# Mutating a minibinder against a cellobiose-specific PTS IIA component

The target is the cellobiose-specific IIA component of the PTS system from Bacillota.

Target sequence: MSEKEKKVLEETEESPLVPVAMQIIMHAGDARLRITDALKSAKQFDFKRADEEMKEAKHEITLAHNCQTEIIQDEASGISYGFSLLFAHAQDTMMTINSEVRMAYEIIDVLKLINEKIS

Starting minibinder, 86 residues: DDDDDEEEERLWFAFLQLRLRMSIRGAREVLAAGSGASPEAIAIAISSLSTALNNLRQFPRFGEDPEMRRLIEEARRLIAELRRMQ

The predicted pose of the binder on its target:
């Protein structure tokens, strides 16, 4: 095993960031499911339900943010964590979900306009 | 709704700042390794910094914060240094 491989494995397996990263990934996945459900509801012109499901997605995003609150507090107090590729991946997954929320709202807005024209 | 939007913005600001600080720290570790840094480690550090900067483009107002601006400038400097090692 190369020195690089050993360093990556040690950082990932022993880092306190690993369980936080896993929780972030789980909440991001749950948010994605809610977005999917919201779009299904909006395609049926059930905008009340679509809006409720989008709120559920945003709640999951808030839960994901809260997973790293302790890390943010530790950093502010002078405790620093090394770079974790898994944690960076989890955070970048959150960016992807944020983009999906913004796009979903745009799609829902278009469907509302379509519904107004065909009603 | 406006209060929820402000809290959400604060959460994203803290999120992106943490992401950028961690990438800077990783890049500094690679630079400190000098000739001991593998090509893969250098590429990962550049990619991580570049991604963190790209994420901030979705929140252009966050760069107006003096500390965030300082971190952005540091990240750009580190990318240039790491590229010279390639």
């Amino acid at each position: 095993m190369s020195e690089k491989e050993k360093k990556v494995l040690e950082e990932t397996e022993e880092s306190p960031l690993v369980p936080v990263a896993m929780q972030i990934i789980m909440h991001a996945g749950d948010a994605r499911l809610r977005i999917t459900d919201a779009l299904k509801s909006a395609k049926q012109f059930d905008f009340k339900r679509a809006d409720e499901e989008m709120k559920e997605a945003k709640h999951e995003i808030t839960l994901a943010h809260n997973c790293q609150t302790e890390i943010i507090q530790d950093e502010a107090s002078g405790i620093s964590y090394g770079f974790s590729l898994l944690f960076a991946h989890a955070q970048d997954t959150m960016m992807t979900i944020n983009s999906e929320v913004r796009m979903a709202y745009e799609i829902i807005d278009v469907l509302k306009l379509i519904n107004e024209k065909i009603s | 709704d406006d209060d929820d939007d402000e809290e959400e913005e604060r959460l994203w600001f803290a999120f992106l700042q943490l992401r950028l600080r961690m990438s800077i720290r990783g890049a500094r570790e690679v630079l400190a390794a000098g000739s001991g840094a593998s090509p893969e480690a250098i590429a990962i550090a550049i990619s991580s910094l570049s991604t963190a900067l790209n994420n901030l483009r979705q929140f252009p107002r966050f760069g107006e914060d003096p500390e965030m601006r300082r971190l952005i400038e540091e990240a750009r400097r580190l990318i240039a240094e790491l590229r010279r090692m390639q």

Every structure and binding outcome below is a computed prediction, and none has been measured in an experiment.

## Candidate 1: S38D

Problem: Binder Ser38 lies in a loop. What does a negative charge do here?

Solution: S38D is predicted to leave binding about the same. Neither serine nor aspartate holds a contact with the target, although binder Leu18 picks up packing against target Gln68. The starting design remains the incumbent, the best design so far and the base for the next candidate.

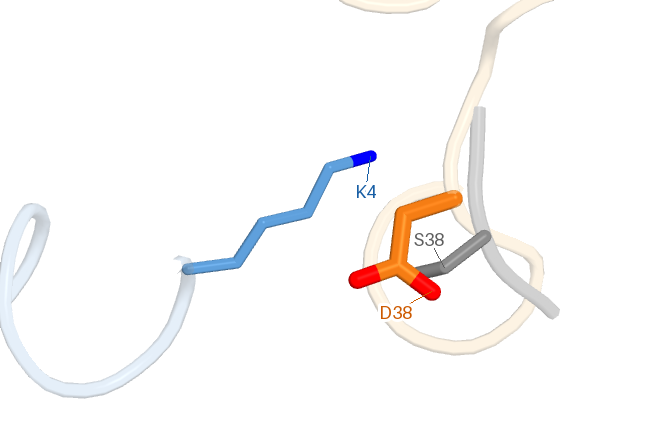
S38D is shown with target Lys4, with the old side chain in gray, the new one in orange and the target in blue. Dashes in these pictures mark polar contacts in a single prediction; a bond that most other predictions lack is treated as absent in the text.

## Candidate 2: W12D/L18K

Problem: What happens when two hydrophobic residues on the binder's first helix become charged?

Solution: W12D/L18K is predicted to impair binding severely. In the incumbent, Trp12 rests against target His65, Met94, Met95 and Asn98, and Leu18 against target Ile71, Ile72, Glu75 and Phe87. The candidate cannot be placed reliably on the target. Charges probably suit these largely nonpolar patches poorly, but the two effects cannot be separated. Both mutations are dropped.

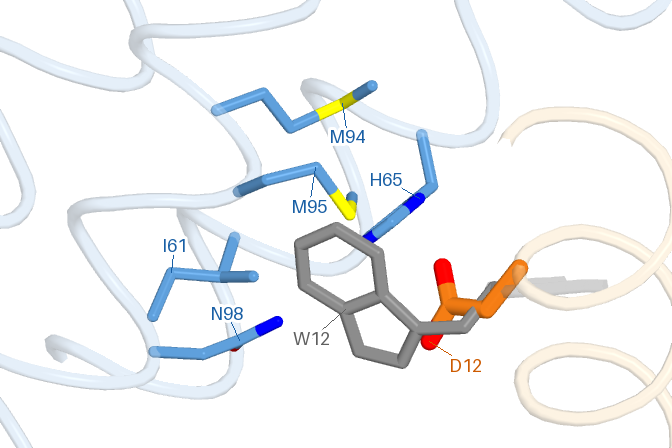
W12D is shown with target Ile61, His65, Met94, Met95 and Asn98.

## Candidate 3: R25M/S38G

Problem: Binder Arg25, on the first helix, becomes methionine, and loop residue Ser38 becomes glycine. How does the pair fare?

Solution: The pair is predicted to diminish binding, so the incumbent stays. Arg25 forms a salt bridge with target Glu75, packs against target Ser80 and hydrogen-bonds to the backbone of target Tyr81. Methionine can make neither polar interaction and only grazes Ser80. Position 38 has no stable contact either way, making the lost arginine the likelier cause.

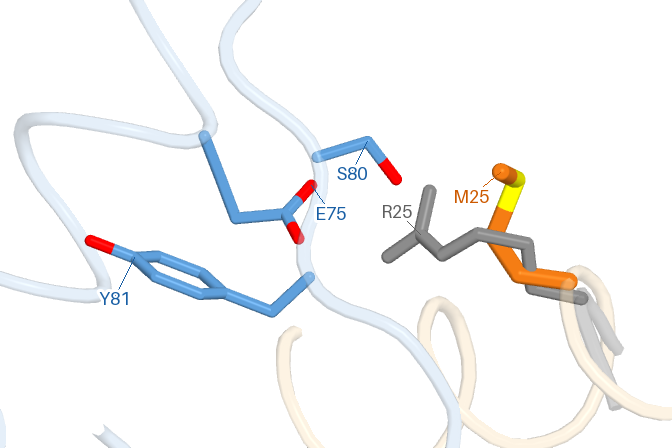
R25M appears with target Glu75, Ser80 and Tyr81.

## Candidate 4: E40R/N55I

Problem: On the binder's second helix, Glu40 reverses its charge and Asn55 turns hydrophobic. What follows?

Solution: These mutations are predicted to diminish binding greatly and are discarded. Glu40 has no lasting target contact, whereas Asn55 hydrogen-bonds to target Asp92 and lies against target Met95. No trustworthy arrangement emerges for the new complex. Isoleucine's side chain cannot bond to Asp92, which may contribute, though the charge reversal could also matter.

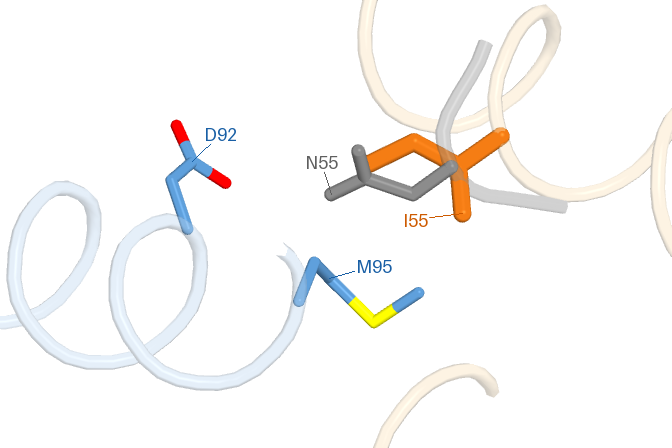
N55I is drawn beside target Asp92 and Met95.

## Candidate 5: E8Y/F59Q

Problem: What comes of placing tyrosine at binder position 8, on the first helix, and glutamine at loop position 59?

Solution: E8Y/F59Q is predicted to impair binding. Glu8's salt bridge with target Lys58 gives way to tyrosine packing against target Lys58 and Ile61, while position 59 only brushes the target before and after. Binder Trp12 gains contact with Ile61, but binder Asn55 loses its hydrogen bond to target Asp92. The added packing apparently fails to repay the lost polar interactions, and the incumbent stands.

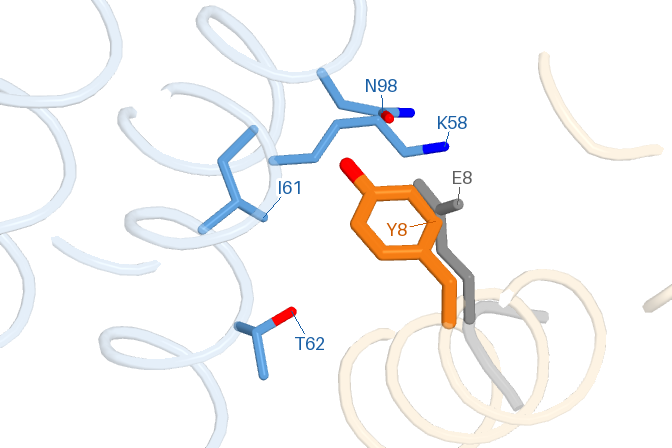
E8Y is shown among target Lys58, Ile61, Thr62 and Asn98.

## Candidate 6: E40D

Problem: Does shortening binder Glu40, on the second helix, make a difference?

Solution: Predicted binding is essentially unchanged with E40D. The charge is preserved, and neither side chain settles against the target. The incumbent keeps Glu40.

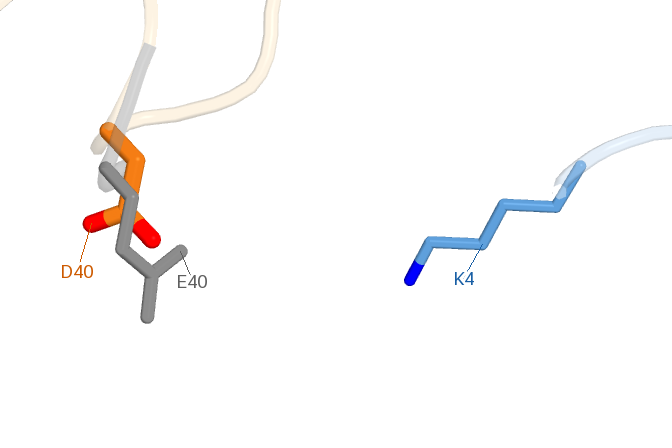
E40D appears with target Lys4.

## Candidate 7: F15Y

Problem: What does adding a hydroxyl to Phe15, on the binder's first helix, do?

Solution: F15Y is predicted to impair binding sharply and is rejected. Phe15 nestles among target His65, Gln91, Met94 and Met95. With tyrosine, the binder's placement is too uncertain to describe contacts. One plausible reading is that the site has no room for the hydroxyl, or buries it without a hydrogen-bonding partner.

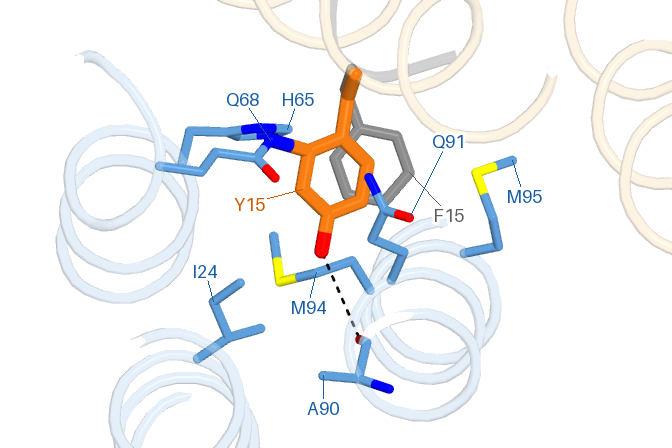
F15Y is shown with target residues including His65, Gln91, Met94 and Met95.

## Candidate 8: W12E

Problem: How does the binder respond when first-helix Trp12 alone becomes glutamate?

Solution: This mutation is predicted to diminish binding. The broad ring that covers target His65, Met94, Met95 and Asn98 is gone, and the modelled complex has no dependable geometry. As with the earlier candidate carrying aspartate here, a small acidic side chain seems a poor match for the methionines. Trp12 stays.

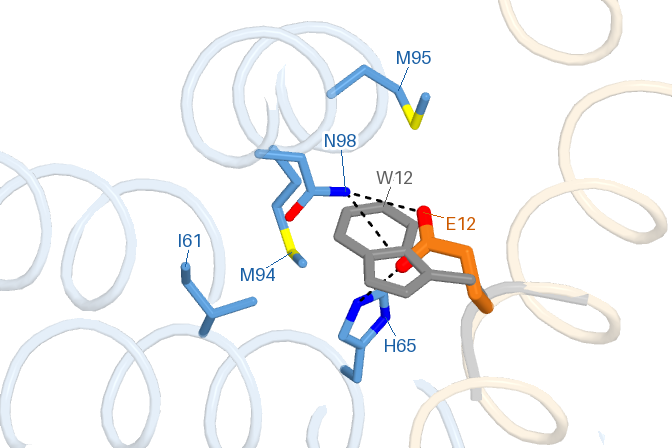
W12E is drawn with target Ile61, His65, Met94, Met95 and Asn98.

## Candidate 9: L11R

Problem: Binder Leu11, also on the first helix, becomes arginine. What is the effect?

Solution: L11R is predicted to boost binding and becomes the incumbent. Arginine preserves leucine's packing against target His65 and adds a hydrogen bond to target Thr62. Binder Gln58 also gains hydrogen bonds to target Asn98 and the backbone of target Met95. Arginine may fit because its long stem can pack while its tip reaches polar groups or water.

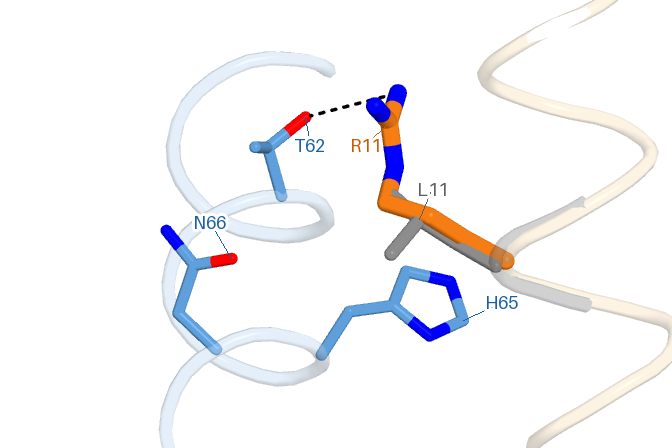
L11R appears beside target Thr62, His65 and Asn66.

## Candidate 10: F15M/N55Y

Problem: The binder loses a ring at position 15 on its first helix and gains one at position 55 on its second. What results?

Solution: Together the mutations are predicted to improve binding. Met15 touches the same target residues as the incumbent's Phe15: His65, Gln68, Gln91, Met94 and Met95. Tyr55 retains asparagine's hydrogen bond to target Asp92 and its contact with Met95, and now packs against Asp92 too.

Elsewhere, binder Ile44 reaches target Leu85, while binder Leu16 and Gln58 lose their contacts with Met95. A flexible methionine and a larger hydrogen-bond donor may fit the surface more closely, but neither can be credited alone. Both join L11R in the incumbent.

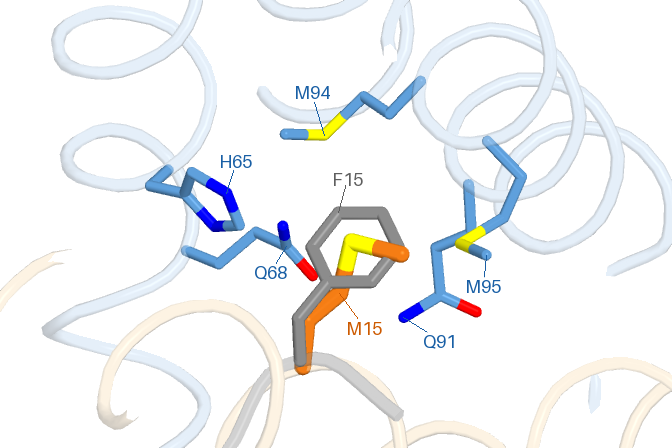
F15M is shown among target His65, Gln68, Gln91, Met94 and Met95.

## Candidate 11: G36D

Problem: What happens if Gly36, in a binder loop, becomes aspartate?

Solution: G36D is predicted to have little effect on binding. Neither residue engages the target in a sustained way, and the mutation is not carried forward.

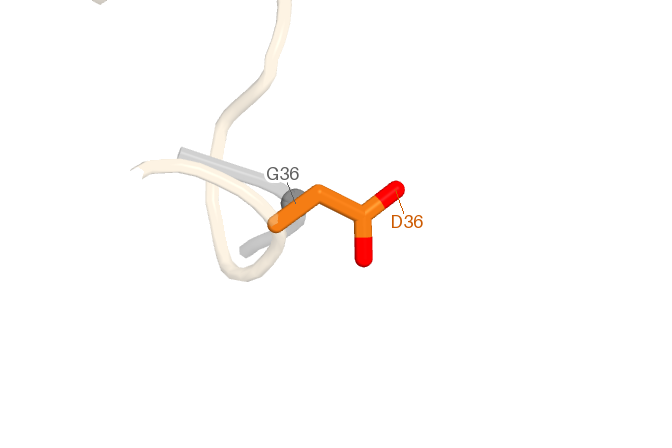
G36D is shown with no target residue near enough to draw.

## Candidate 12: S23Y/R25N

Problem: On the binder's first helix, Ser23 grows to tyrosine and Arg25 shrinks to asparagine. How does the exchange work out?

Solution: It is predicted to impair binding, leaving the incumbent in place. Tyr23 packs against target Phe83 and Ala88, where serine only skimmed Phe83. Asn25, however, loses arginine's bonds to target Glu75 and Tyr81 and scarcely reaches target Ser80. Binder Ala14 gains packing with target Ile72, while binder Arg19 and Ser48 lose theirs with Ala88 and Phe83, respectively. Removing Arg25 is again a likely cost, though it is not isolated.

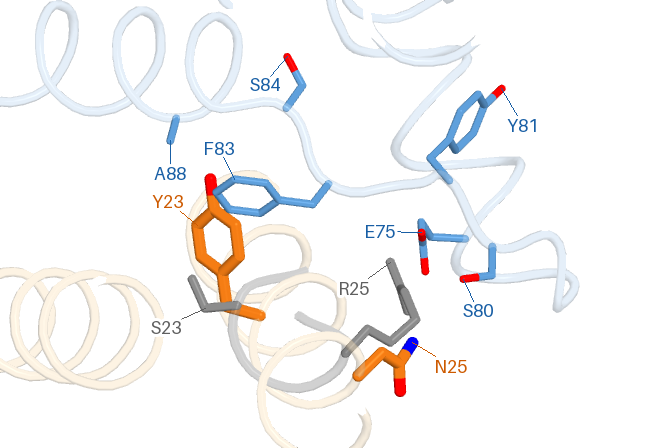
S23Y/R25N appears with target residues including Glu75, Ser80, Tyr81, Phe83 and Ala88.

## Candidate 13: D1S

Problem: Does the acidic side chain of the binder's first residue matter?

Solution: With D1S, predicted binding stays about level. This terminal loop position makes no persistent target contact as aspartate or serine. The incumbent is unchanged.

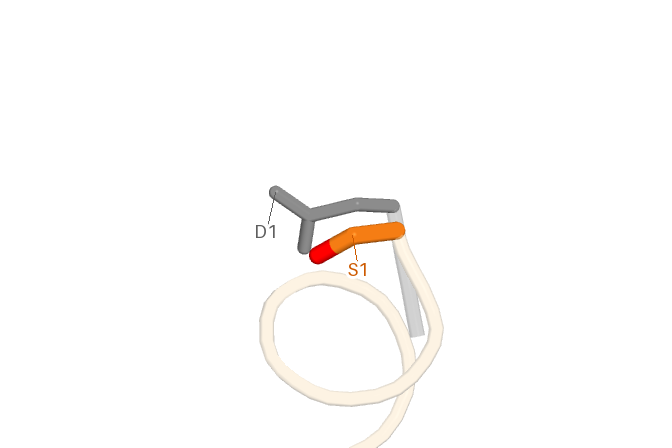
D1S is drawn without any target residue close by.

## Candidate 14: Y55V

Problem: What does valine do in place of Tyr55 on the binder's second helix?

Solution: Y55V is predicted to diminish binding. Valine still meets target Met95 but gives up both the hydrogen bond and the packing with target Asp92. Binder Arg11 also loses its bond to target Thr62, although binder Ala14 and Leu16 gain contacts with target Ile72 and Met95, respectively. This suggests that position 55 needs to engage Asp92, consistent with the candidate containing N55I. Tyr55 is retained.

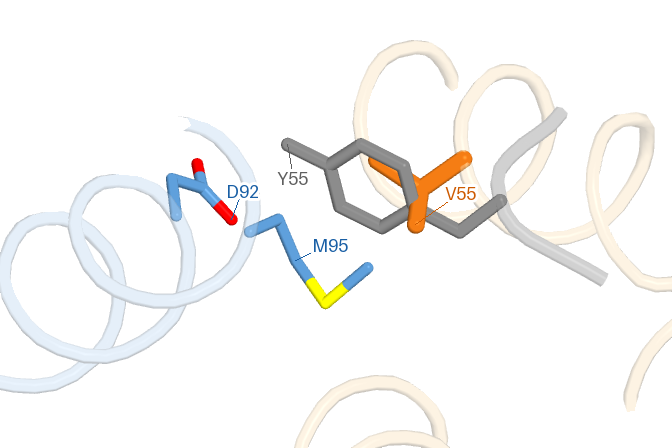
Y55V is shown beside target Asp92 and Met95.

## Candidate 15: A14E/S48N

Problem: Binder Ala14, on the first helix, and Ser48, on the second, both get larger polar side chains. What is the net effect?

Solution: A14E/S48N is predicted to leave binding much as it is. Glu14 packs against target Ile72, which alanine hardly reaches, but Asn48 loosens serine's contact with target Phe83. Binder Arg19 gains a hydrogen bond to the backbone of target Ala88, and binder Ile44 loses contact with target Leu85. The gains and losses may cancel. Neither mutation is kept.

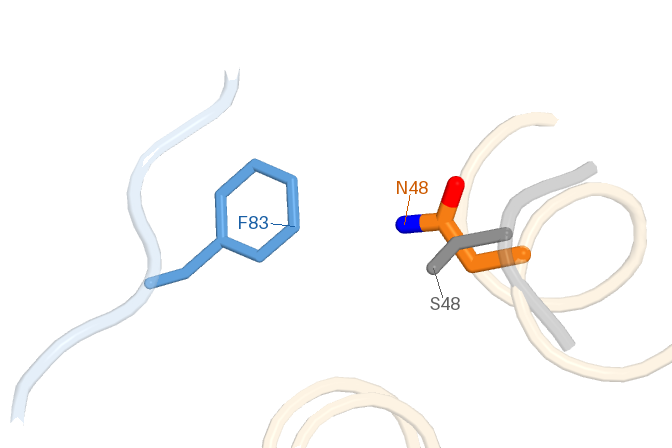
S48N appears next to target Phe83.

## Candidate 16: R11F/W12F

Problem: How do neighbouring phenylalanines perform at positions 11 and 12 of the binder's first helix?

Solution: They are predicted to impair binding, and the incumbent holds. Phe11 lies against target Thr62 and His65 but cannot make arginine's hydrogen bond to Thr62. Phe12 keeps tryptophan's contacts with target His65, Met95 and Asn98 while losing those with target Ile61 and Met94. The missing polar tip, the smaller ring or both could be responsible.

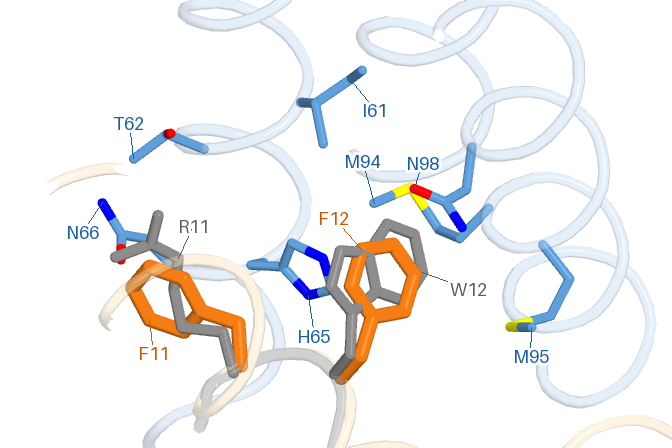
R11F/W12F is drawn with target residues including Ile61, Thr62, His65, Met94 and Met95.

## Candidate 17: M22L

Problem: What changes when Met22, on the binder's first helix, becomes leucine?

Solution: M22L is predicted to boost binding and enters the incumbent. Leucine keeps methionine's contacts with target Leu17 and Phe87 and adds target Tyr81. Binder Arg19 also gains a hydrogen bond to the backbone of target Ala88. The branched, less flexible side chain probably fills this hydrophobic patch more snugly.

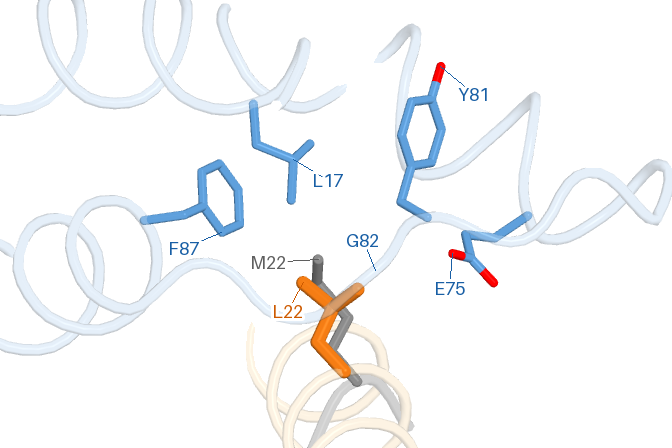
M22L is shown with target Leu17, Glu75, Tyr81, Gly82 and Phe87.

## Candidate 18: R11Q

Problem: Binder Arg11, on the first helix, becomes neutral glutamine. How does binding respond?

Solution: No appreciable change in binding is predicted. In this incumbent, Arg11 packs against target His65 without the earlier bond to target Thr62. Glutamine keeps that packing and hydrogen-bonds to target Asn66. A long side chain with a polar end therefore seems sufficient, even without a charge. The incumbent retains Arg11.

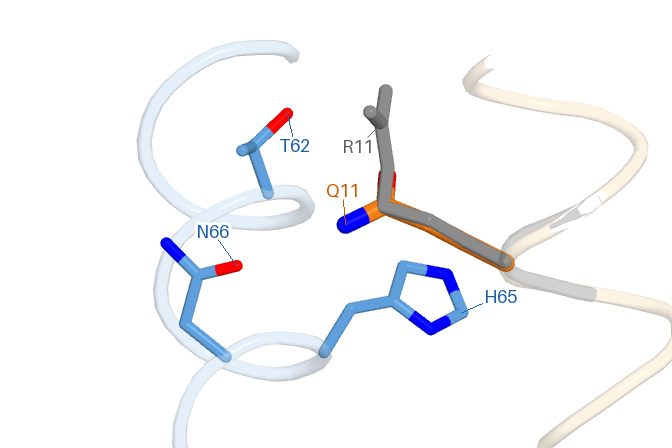
R11Q appears with target Thr62, His65 and Asn66.

## Candidate 19: Y55H

Problem: What happens when histidine replaces Tyr55 on the binder's second helix?

Solution: Y55H is predicted to keep binding roughly steady. Like tyrosine, histidine hydrogen-bonds to target Asp92 and packs against it and target Met95, suggesting that either polar ring serves. Binder Arg19 loses its bond to target Ala88, and binder Leu22 and Ile44 lose packing with target Leu17 and Phe83, respectively, at no evident cost. Tyr55 stays.

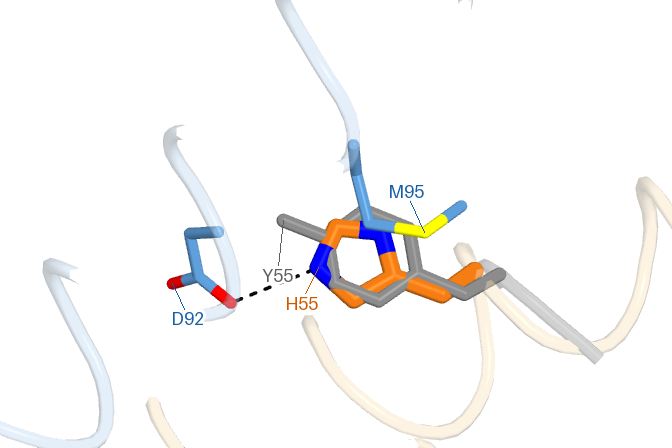
Y55H is drawn beside target Asp92 and Met95.

## The final design: L11R/F15M/M22L/N55Y

Candidate 17 is the best design overall. Its four mutations together are predicted to improve binding greatly over the start, and its interface is modelled with confidence.

Final sequence: DDDDDEEEERRWFAMLQLRLRLSIRGAREVLAAGSGASPEAIAIAISSLSTALNYLRQFPRFGEDPEMRRLIEEARRLIAELRRMQ

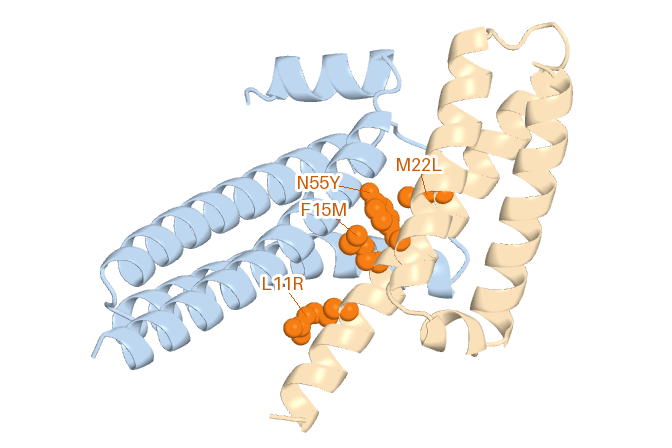
The final complex shows the target in pale blue and the binder in pale orange, with the side chains of L11R/F15M/M22L/N55Y as orange spheres.

## What this target wants from a binder

The predictions favor a first helix with a hydrophobic face. Binder Trp12 and Met15 cover target His65, Met94 and Met95, while binder Leu18 and Leu22 cover the patch formed by target Leu17, Ile71, Ile72, Tyr81 and Phe87. Position 12 appears to need a large aromatic ring, position 15 accepts methionine or phenylalanine, and position 22 does better with leucine than methionine.

Polar contacts surround this face. Binder Glu8, Arg19 and Arg25 form salt bridges with target Lys58, Asp92 and Glu75, respectively, although none is tested alone. Binder position 11 favors a long polar side chain such as arginine or glutamine. On the second helix, position 55 favors tyrosine or histidine, which can both pack against Asp92 and hydrogen-bond to it, while binder Ile44 and Ser48 rest on target Phe83.

The predictions argue against acidic residues at binder position 12, tyrosine at 15 and valine at 55. Paired mutations also caution, less directly, against lysine at 18, isoleucine at 55 and removing Glu8 or Arg25. The single mutations at binder positions 1, 36, 38 and 40, which lack stable target contacts, offer no predicted gain.